# A nanobody against the dynein light chain roadblock

The site on this target, the dynein light chain roadblock from Euthyneura, posed a problem of mixed chemistry. Leucines and methionines lay among lysine, glutamate and asparagine side chains, spread over a strand, its flanking loops and nearby helices. A binder had to cover the greasy parts while leaving the polar groups either a partner or access to water.

Target sequence: MSQQQVEEIMKRINSHKGVKALIIINKDGLLLKTNMEMNATTEQLIKNIHELSLAARRLIRDVDPHDDLMFLRTLSDKDEILISPDVNFTVIVIQEHSGDVSKVASDASWTS

Starting nanobody: QVQLVESGGGLVQAGGSLRLSCAASESSSSLKTMGWFRQAPGPEREFVATIILSGGTTYYRNSVKGRFTISRDNAKNTVYLQMNNMKPEDTAVYYCAADDWYVIRYDELFEYWGQGTQVTVSS

This is the structural model for those sequences.
Amino acid sequence: MSQQQVEEIMKRINSHKGVKALIIINKDGLLLKTNMEMNATTEQLIKNIHELSLAARRLIRDVDPHDDLMFLRTLSDKDEILISPDVNFTVIVIQEHSGDVSKVASDASWTS
Amino acid sequence: QVQLVESGGGLVQAGGSLRLSCAASESSSSLKTMGWFRQAPGPEREFVATIILSGGTTYYRNSVKGRFTISRDNAKNTVYLQMNNMKPEDTAVYYCAADDWYVIRYDELFEYWGQGTQVTVSS
């Protein structure tokens, strides 16, 4: 991934008002950049997210070995975690979603 | 806006020492990371050293570890690069870099840059 690609991703993400945190890790899960406070809780979170992304990638490849994980989104009651893996980097965004996700999911379901 | 001003560059004989300074502007109170990169003719800019300002944790390029030391003076918003046992291969323009976030070693991830200071090591 080129420096220009990284900069473009960061600009796009930082323009969103709901973003609480940005984390960039390399393919081995080593932290490269974050705005989060660095403590044991953050380090464990990064480790857990990396392991989750590896498992999700495994799932996709078990279904079709010529496919690959492009994007992983997890939602909790308060937040969502967006995980965008790439060859050299994984970009992780934590953002507020209260209310908006439920409305988007309802709007996307034509029969619900 | 953060402004970074490097100083201390110059000519030094192989085996000699030189100390670089990088002063950050008063608006720099939000900075979490500062570091040094260098660019010789030809290849891309390369990582030299980084320091996390709050805890003082440091990271070094393997080829300079043991010879170079990055340090900080938070009261003056200044970081230093003490370069000992210098080699002709250390000849480059040295750039100070800084960021509001924690950044370890990749130059494309640093937002603020100085103008650079020339360091020349003669044999």
């Amino acid at each position: 991934m080129s420096q220009q690609q990284v900069e473009e991703i960061m600009k796009r993400i930082n323009s969103h008002k709901g973003v609480k945190a940005l984390i960039i890790i390399n393919k081995d899960g080593l932290l490269l950049k974050t705005n989060m406070e660095m403590n044991a809780t953050t380090e464990q979170l990064i480790k857990n997210i990396h392991e989750l992304s590896l498992a999700a990638r495994r799932l996709i490849r078990d279904v079709d070995p010529h496919d690959d994980l492009m994007f992983l989104r997890t939602l909790s009651d308060k937040d969502e975690i967006l995980i965008s893996p790439d060859v050299n980097f994984t970009v992780i965004v934590i953002q507020e979603h209260s209310g908006d996700v439920s409305k988007v999911a309802s709007d996307a379901s034509w029969t619900s | 806006q953060v402004q970074l001003v490097e100083s201390g560059g110059g000519l030094v004989q192989a085996g000699g020492s030189l100390r670089l300074s990088c002063a950050a502007s008063e608006s720099s109170s939000s900075l979490k990371t500062m570091g040094w990169f260098r660019q010789a003719p030809g290849p891309e800019r390369e990582f030299v050293a980084t320091i996390i300002l709050s805890g003082g944790t440091t990271y070094y390029r393997n080829s300079v570890k043991g010879r170079f030391t990055i340090s900080r003076d938070n009261a003056k918003n200044t970081v230093y690069l003490q370069m000992n046992n210098m080699k002709p291969e250390d000849t480059a323009v040295y750039y100070c870099a800084a960021d509001d976030w924690y950044v370890i070693r990749y130059d494309e991830l640093f937002e603020y840059w100085g103008q650079g200071t020339q360091v020349t090591v003669s044999s």

Residues are numbered sequentially along each chain, without an antibody numbering scheme. Every structure and outcome described here was computed, and none was measured.

The starting nanobody engaged the target through CDR3. Binder Y102 and I104 formed backbone hydrogen bonds with target T34 and L32, and binder D99 made a salt bridge with target K33. Binder W101 lay against target M10, L22 and the stretch from K33 to N35, while binder L109 touched target V6, L32 and K33. Each trial made one mutation in the working design, meaning the best design up to that point, and was compared with it.

## CDR3 along the target's strand

Trial 1, V103L, was predicted to impair binding. The binder's valine had rested against target K33, between the residues that paired with the target's backbone, and with leucine no reliable pose emerged. Valine branches close to the backbone and favors an extended chain, so the longer leucine may have supported this stretch less well. The mutation was dropped.

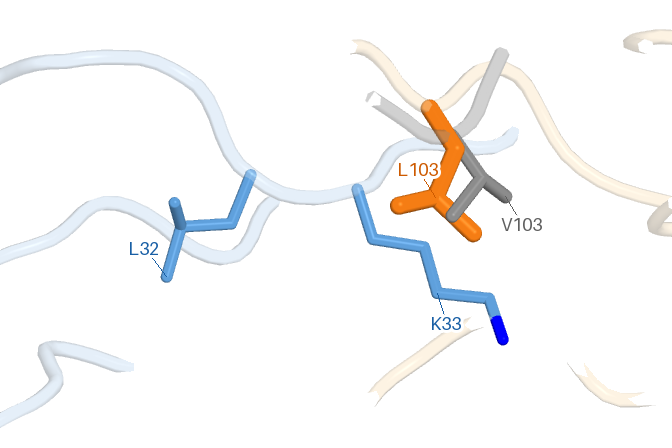
V103L beside target L32 and K33, with the old side chain in gray, the new one in orange and the target's residues in blue. Only one of the repeated predictions is pictured each time, with dashes for its possible hydrogen bonds; the text follows the consensus of the predictions, so the two can differ.

Trial 2, Y102Q, also impaired predicted binding. Besides its backbone bond to target T34, this CDR3 tyrosine had covered T34, M36, E37 and M38. The glutamine variant could not be docked with confidence, plausibly because a flexible amide was a poor substitute for a flat ring on that surface. The starting sequence remained the working design.

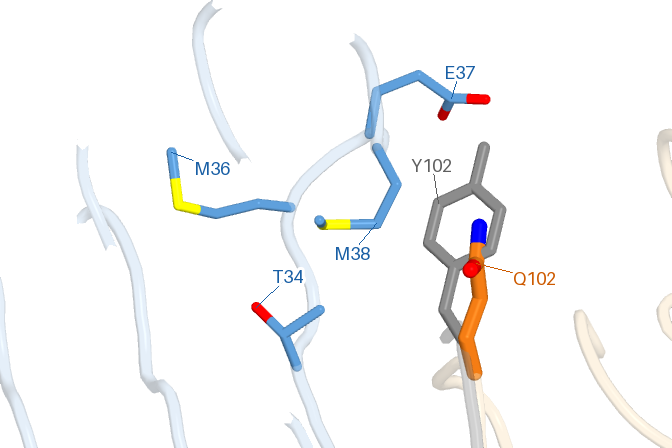
Y102Q with target T34, M36, E37 and M38.

## The loops on either side of the strand

In trial 3, G55N was predicted to improve binding greatly. The glycine, in CDR2, had made no lasting contact, whereas asparagine hydrogen-bonded to target E37 and to the backbone of M38. Binder S54 gained a hydrogen bond to E37 as well. Anchoring a second binder loop apparently outweighed a new, potentially repulsive approach of binder E111 to target E7. N55 was carried forward.

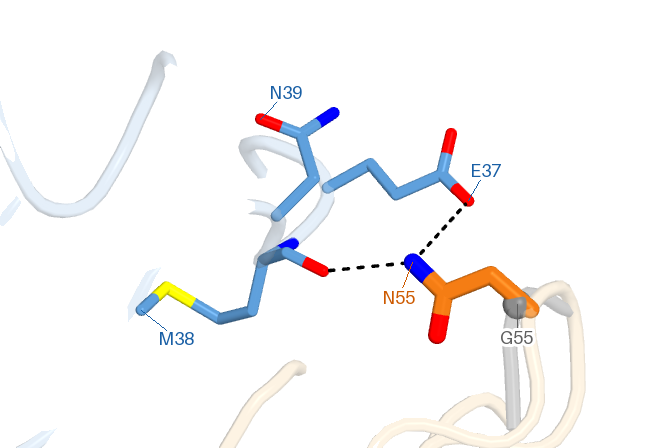
G55N with target E37, M38 and N39, the old binder laid onto the new pose.

Trial 4, Y102W, was predicted to impair binding severely. The tyrosine by then lay along the whole target segment from T34 to M38, and tryptophan left the complex without a dependable pose. Since glutamine had also fared poorly, the position seemed to need a ring of about tyrosine's size and shape, though its hydroxyl may have mattered too. Y102 stayed.

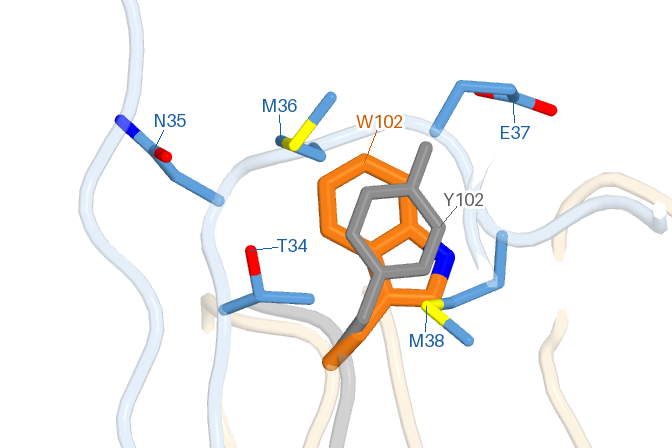
Y102W against the target segment from T34 to M38.

With Y106F in trial 5, predicted binding improved. This CDR3 tyrosine had hydrogen-bonded to target N26 and leaned on L32. Phenylalanine gave up the hydrogen bond and contacted both L30 and L32, suggesting that a fully nonpolar ring suited the two leucines better. Elsewhere, binder Y59 settled against target E43, and binder W101 lost contact with target N14 and L22. F106 joined the working design.

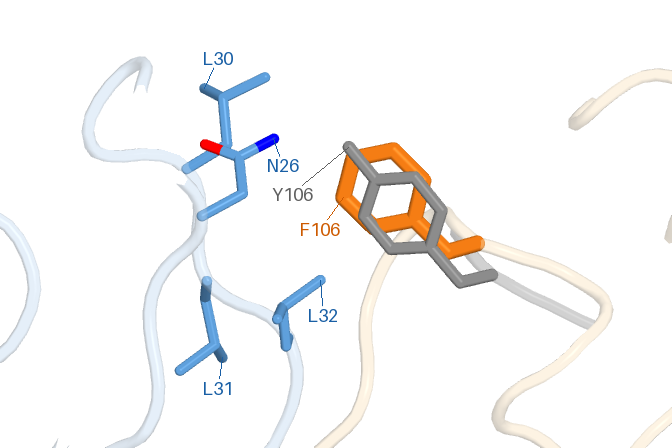
Y106F among target N26, L30, L31 and L32.

## CDR2 facing target E37, M38 and E43

Trial 6, N55I, sharply impaired predicted binding. The binder's asparagine had bonded to target E37 and the M38 backbone, and an isoleucine side chain can do neither. No credible pose was found, as might be expected when a hydrocarbon faces a carboxylate and a polar backbone. Asparagine was retained.

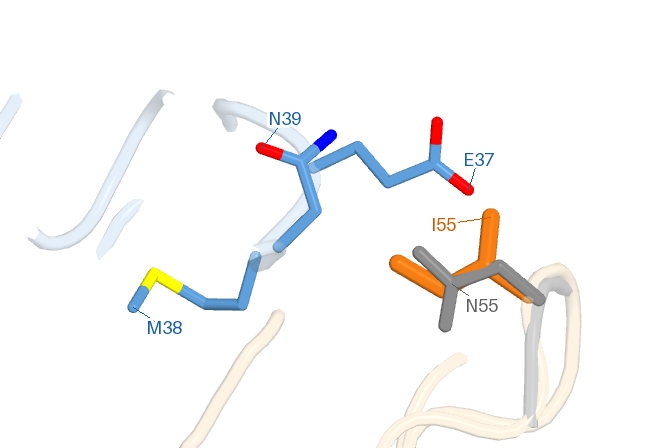
N55I near target E37, M38 and N39, the variant laid onto the earlier design's pose.

S54N, in trial 7, was likewise predicted to impair binding by a large margin. Yet the new CDR2 asparagine hydrogen-bonded to target E37 just as serine had, and binder W101 regained target N14 and L22. The contacts did not explain the loss, and the working design kept its serine.

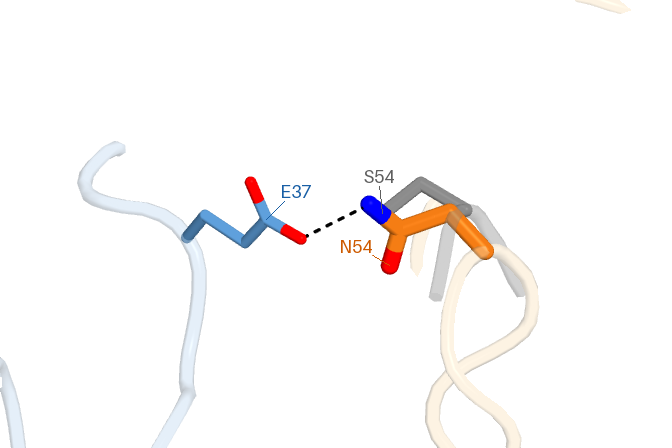
S54N next to target E37.

Trial 8 introduced Y59R, which was predicted to impair binding heavily. The CDR2 tyrosine had both pressed against target E43 and hydrogen-bonded to it. Arginine might in principle have formed a salt bridge there, but it made no steady contact with the target. Binder I52 also lost target M38, and binder S54 and N55 lost E37. New contacts from binder Y102 to E37 and from W101 to N14 and L22 did not compensate. The ring had probably helped to seat CDR2 as a whole, and it was kept.

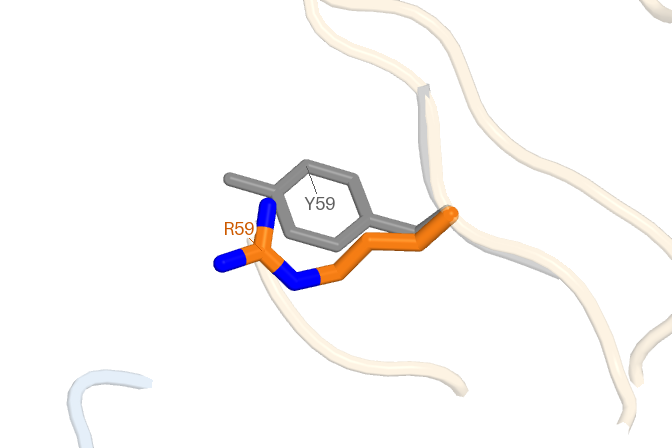
Y59R, with the old binder laid onto the new pose and no target residue close enough to be drawn.

For S54Y, trial 9, the prediction was again a large impairment of binding. Serine's hydrogen bond to target E37 gave way to a complex that could not be modelled convincingly. Tyrosine also carries a hydroxyl, but much farther from the backbone. Together with S54N, this suggested that position 54 needed a small side chain, and serine remained.

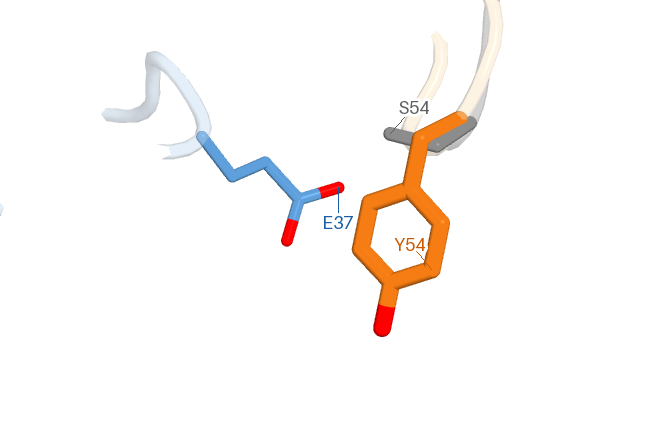
S54Y near target E37, the variant laid onto the earlier design's pose.

Trial 10, N55S, was predicted to impair binding strongly. Although serine is polar, the variant had no trustworthy pose. Its short hydroxyl presumably could not serve both target E37 and the M38 backbone as the amide had. Asparagine, having done better than glycine, isoleucine and serine, stayed in place.

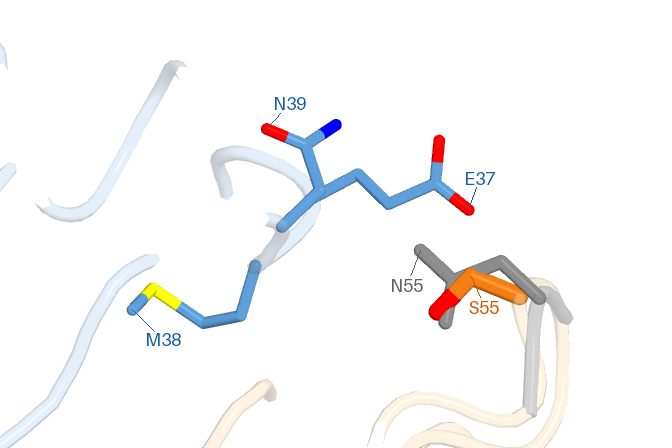
N55S near target E37, M38 and N39, the variant laid onto the earlier design's pose.

Predicted binding was essentially unchanged by I52V in trial 11. The CDR2 isoleucine had packed against target M38, which the shorter valine only grazed. That contact therefore seemed to contribute little, and with nothing gained the mutation was not adopted.

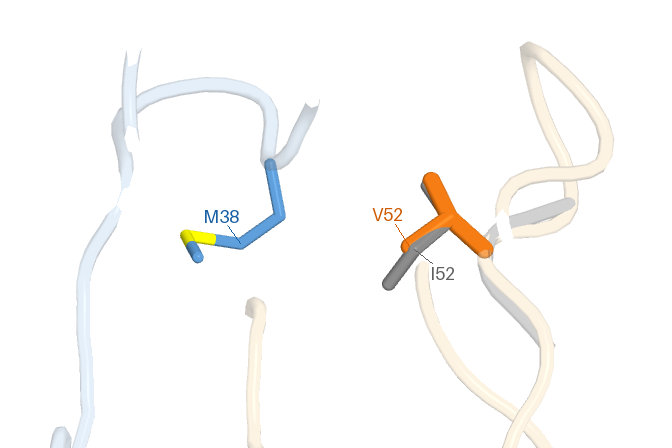
I52V beside target M38.

Trial 12, T57L, made no appreciable difference to predicted binding either. Threonine at this CDR2 position had only brushed target M38 and N39, while leucine made fuller contact with N39. Laying a nonpolar side chain against a polar loop residue probably offered little reward. The working design kept T57.

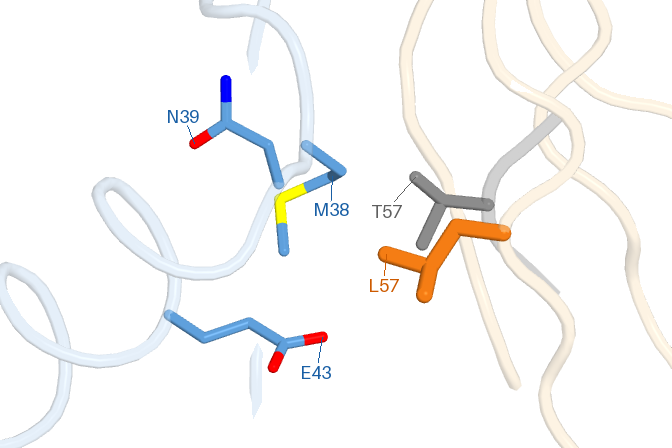
T57L with target M38, N39 and E43.

## The leucine patch, the first helix and the margins

In trial 13, F106H was predicted to impair binding greatly. The binder's phenylalanine had spanned target L30 and L32, but histidine reached only L32. CDR2 suffered too, with I52 losing target M38 and both S54 and N55 losing E37, although binder W101 picked up target N14 and L22 and binder E108 touched target Q3. Of the three rings tried at position 106, the least polar had done best, consistent with a hydrophobic patch. F106 was retained.

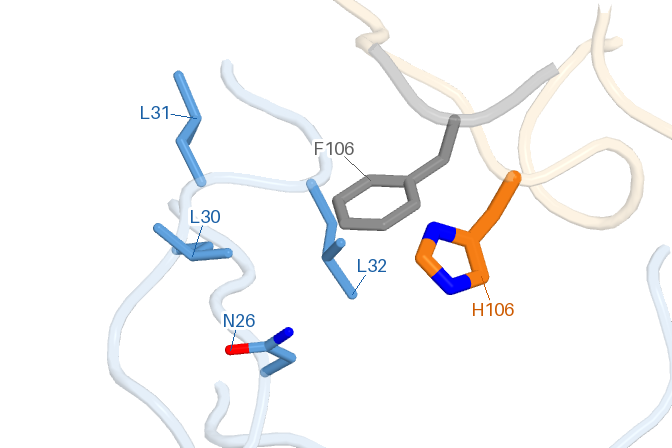
F106H among target N26, L30, L31 and L32.

Trial 14, L109W, was predicted to improve binding. The CDR3 leucine had contacted target V6 and L32 and hydrogen-bonded through its backbone to K33. Tryptophan preserved all of this and extended its packing to Q3, E7, K33 and F89, apparently filling more of the space between helix and strands. Binder E108 gained a backbone hydrogen bond to target Q3, and binder E111 no longer sat close to target E7. Binder W101 also recovered target N14 and L22, but those contacts had appeared in poorer variants too and were a weak guide to outcome. W109 was carried forward.

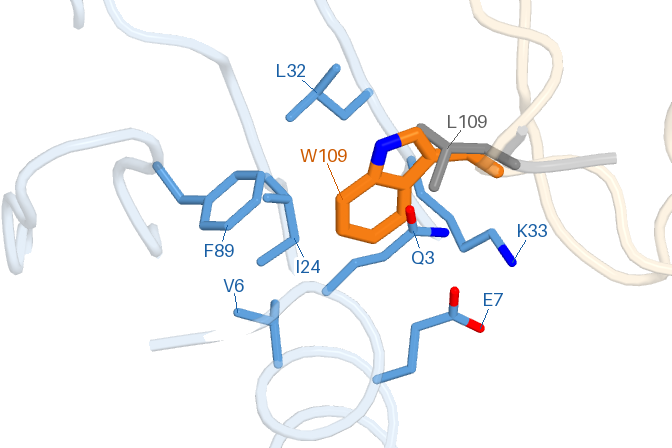
L109W with target Q3, V6, E7, I24, L32, K33 and F89.

D99Y, in trial 15, drastically impaired predicted binding. The CDR3 aspartate had held a salt bridge with target K33 from the start, and the tyrosine variant yielded no reliable complex. Loss of the charge was the likely cause, though the added bulk could have contributed. D99 stayed.

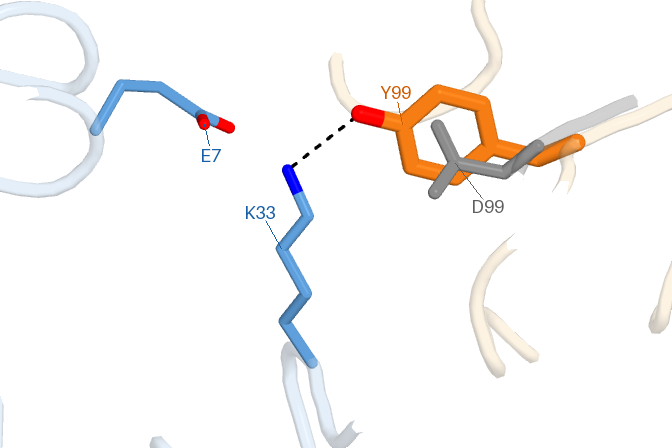
D99Y near target E7 and K33.

Trial 16, I52Y, was predicted to impair binding. Tyrosine lay against target M38 as isoleucine had, so the contacts gave no clear reason. Because valine had been tolerated, this CDR2 position may have accepted a smaller aliphatic side chain more readily than a large ring. The mutation was discarded.

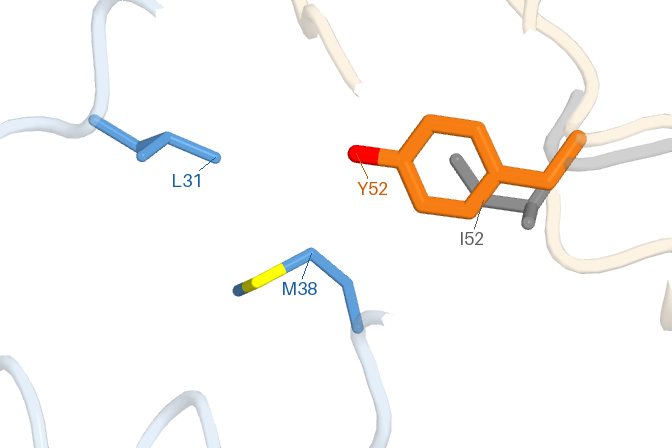
I52Y beside target L31 and M38.

A large impairment of binding was predicted for W109E in trial 17. Glutamate kept the backbone bond to target K33, but of tryptophan's broad packing only the contact with E7 survived, and that now brought two negative charges together. Binder E108 lost its bond to target Q3, while binder Y102 gained one to target E37. Lost nonpolar cover and charge repulsion probably both counted, and tryptophan was kept.

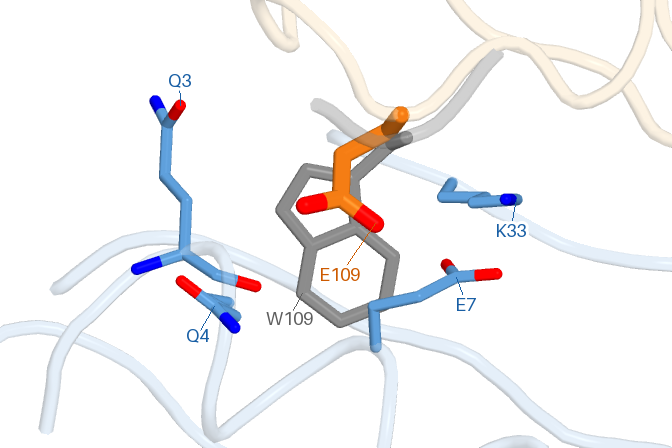
W109E with target Q3, Q4, E7 and K33, the old binder laid onto the new pose.

Trial 18, E108Q, left predicted binding about the same. Both versions of this CDR3 residue made a backbone hydrogen bond to target Q3, an interaction that did not appear to need the side chain's charge. The working design kept E108.

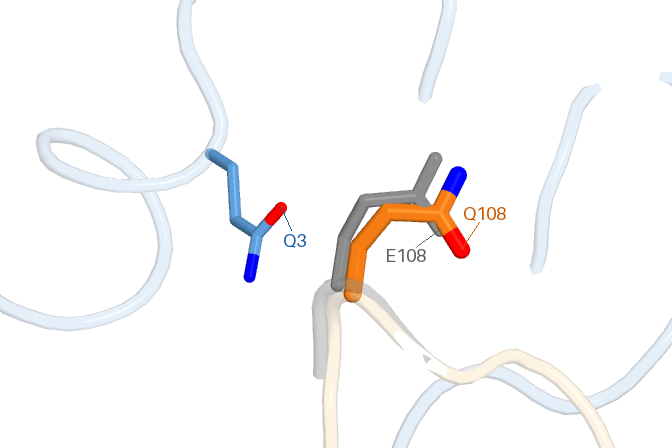
E108Q next to target Q3.

## What the site favors

The best design combined G55N, Y106F and L109W. It was predicted to bind far better than the starting nanobody, and its interface was modelled with confidence.

Best design: QVQLVESGGGLVQAGGSLRLSCAASESSSSLKTMGWFRQAPGPEREFVATIILSNGTTYYRNSVKGRFTISRDNAKNTVYLQMNNMKPEDTAVYYCAADDWYVIRFDEWFEYWGQGTQVTVSS

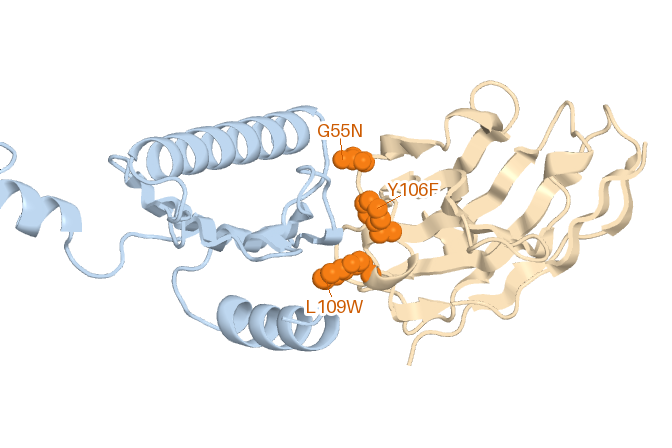
The whole final complex, with the target in pale blue, the binder in pale orange and the side chains that differ from the start as orange spheres.

The predictions favored a CDR3 running along the target's strand, with an aspartate at binder position 99 to meet target K33, a compact valine at 103 and a tyrosine at 102 over target T34 to M38. Binder W101 contacted the target widely, but was never varied. The more hydrophobic side of the site favored nonpolar aromatic surface: phenylalanine at binder 106 over target L30 and L32, and tryptophan at 109 against target V6, L32 and F89.

On the polar side, the predictions favored precisely sized hydrogen-bonding groups in CDR2. These were a serine at 54 for target E37, an asparagine at 55 for E37 and the M38 backbone, and a tyrosine at 59 for target E43. Binder positions 52, 57 and 108 each tolerated the modest change of I52V, T57L or E108Q, without benefit.

The predictions argued against enlarging binder positions 52, 54, 102 or 103, against replacing the ring at 102 or the charge at 99, and against a polar ring at 106 or an acid at 109 beside target E7. They also disfavored substitutes chosen on chemical class alone, since neither serine at 55 nor arginine at 59 could stand in for the residue that fitted there.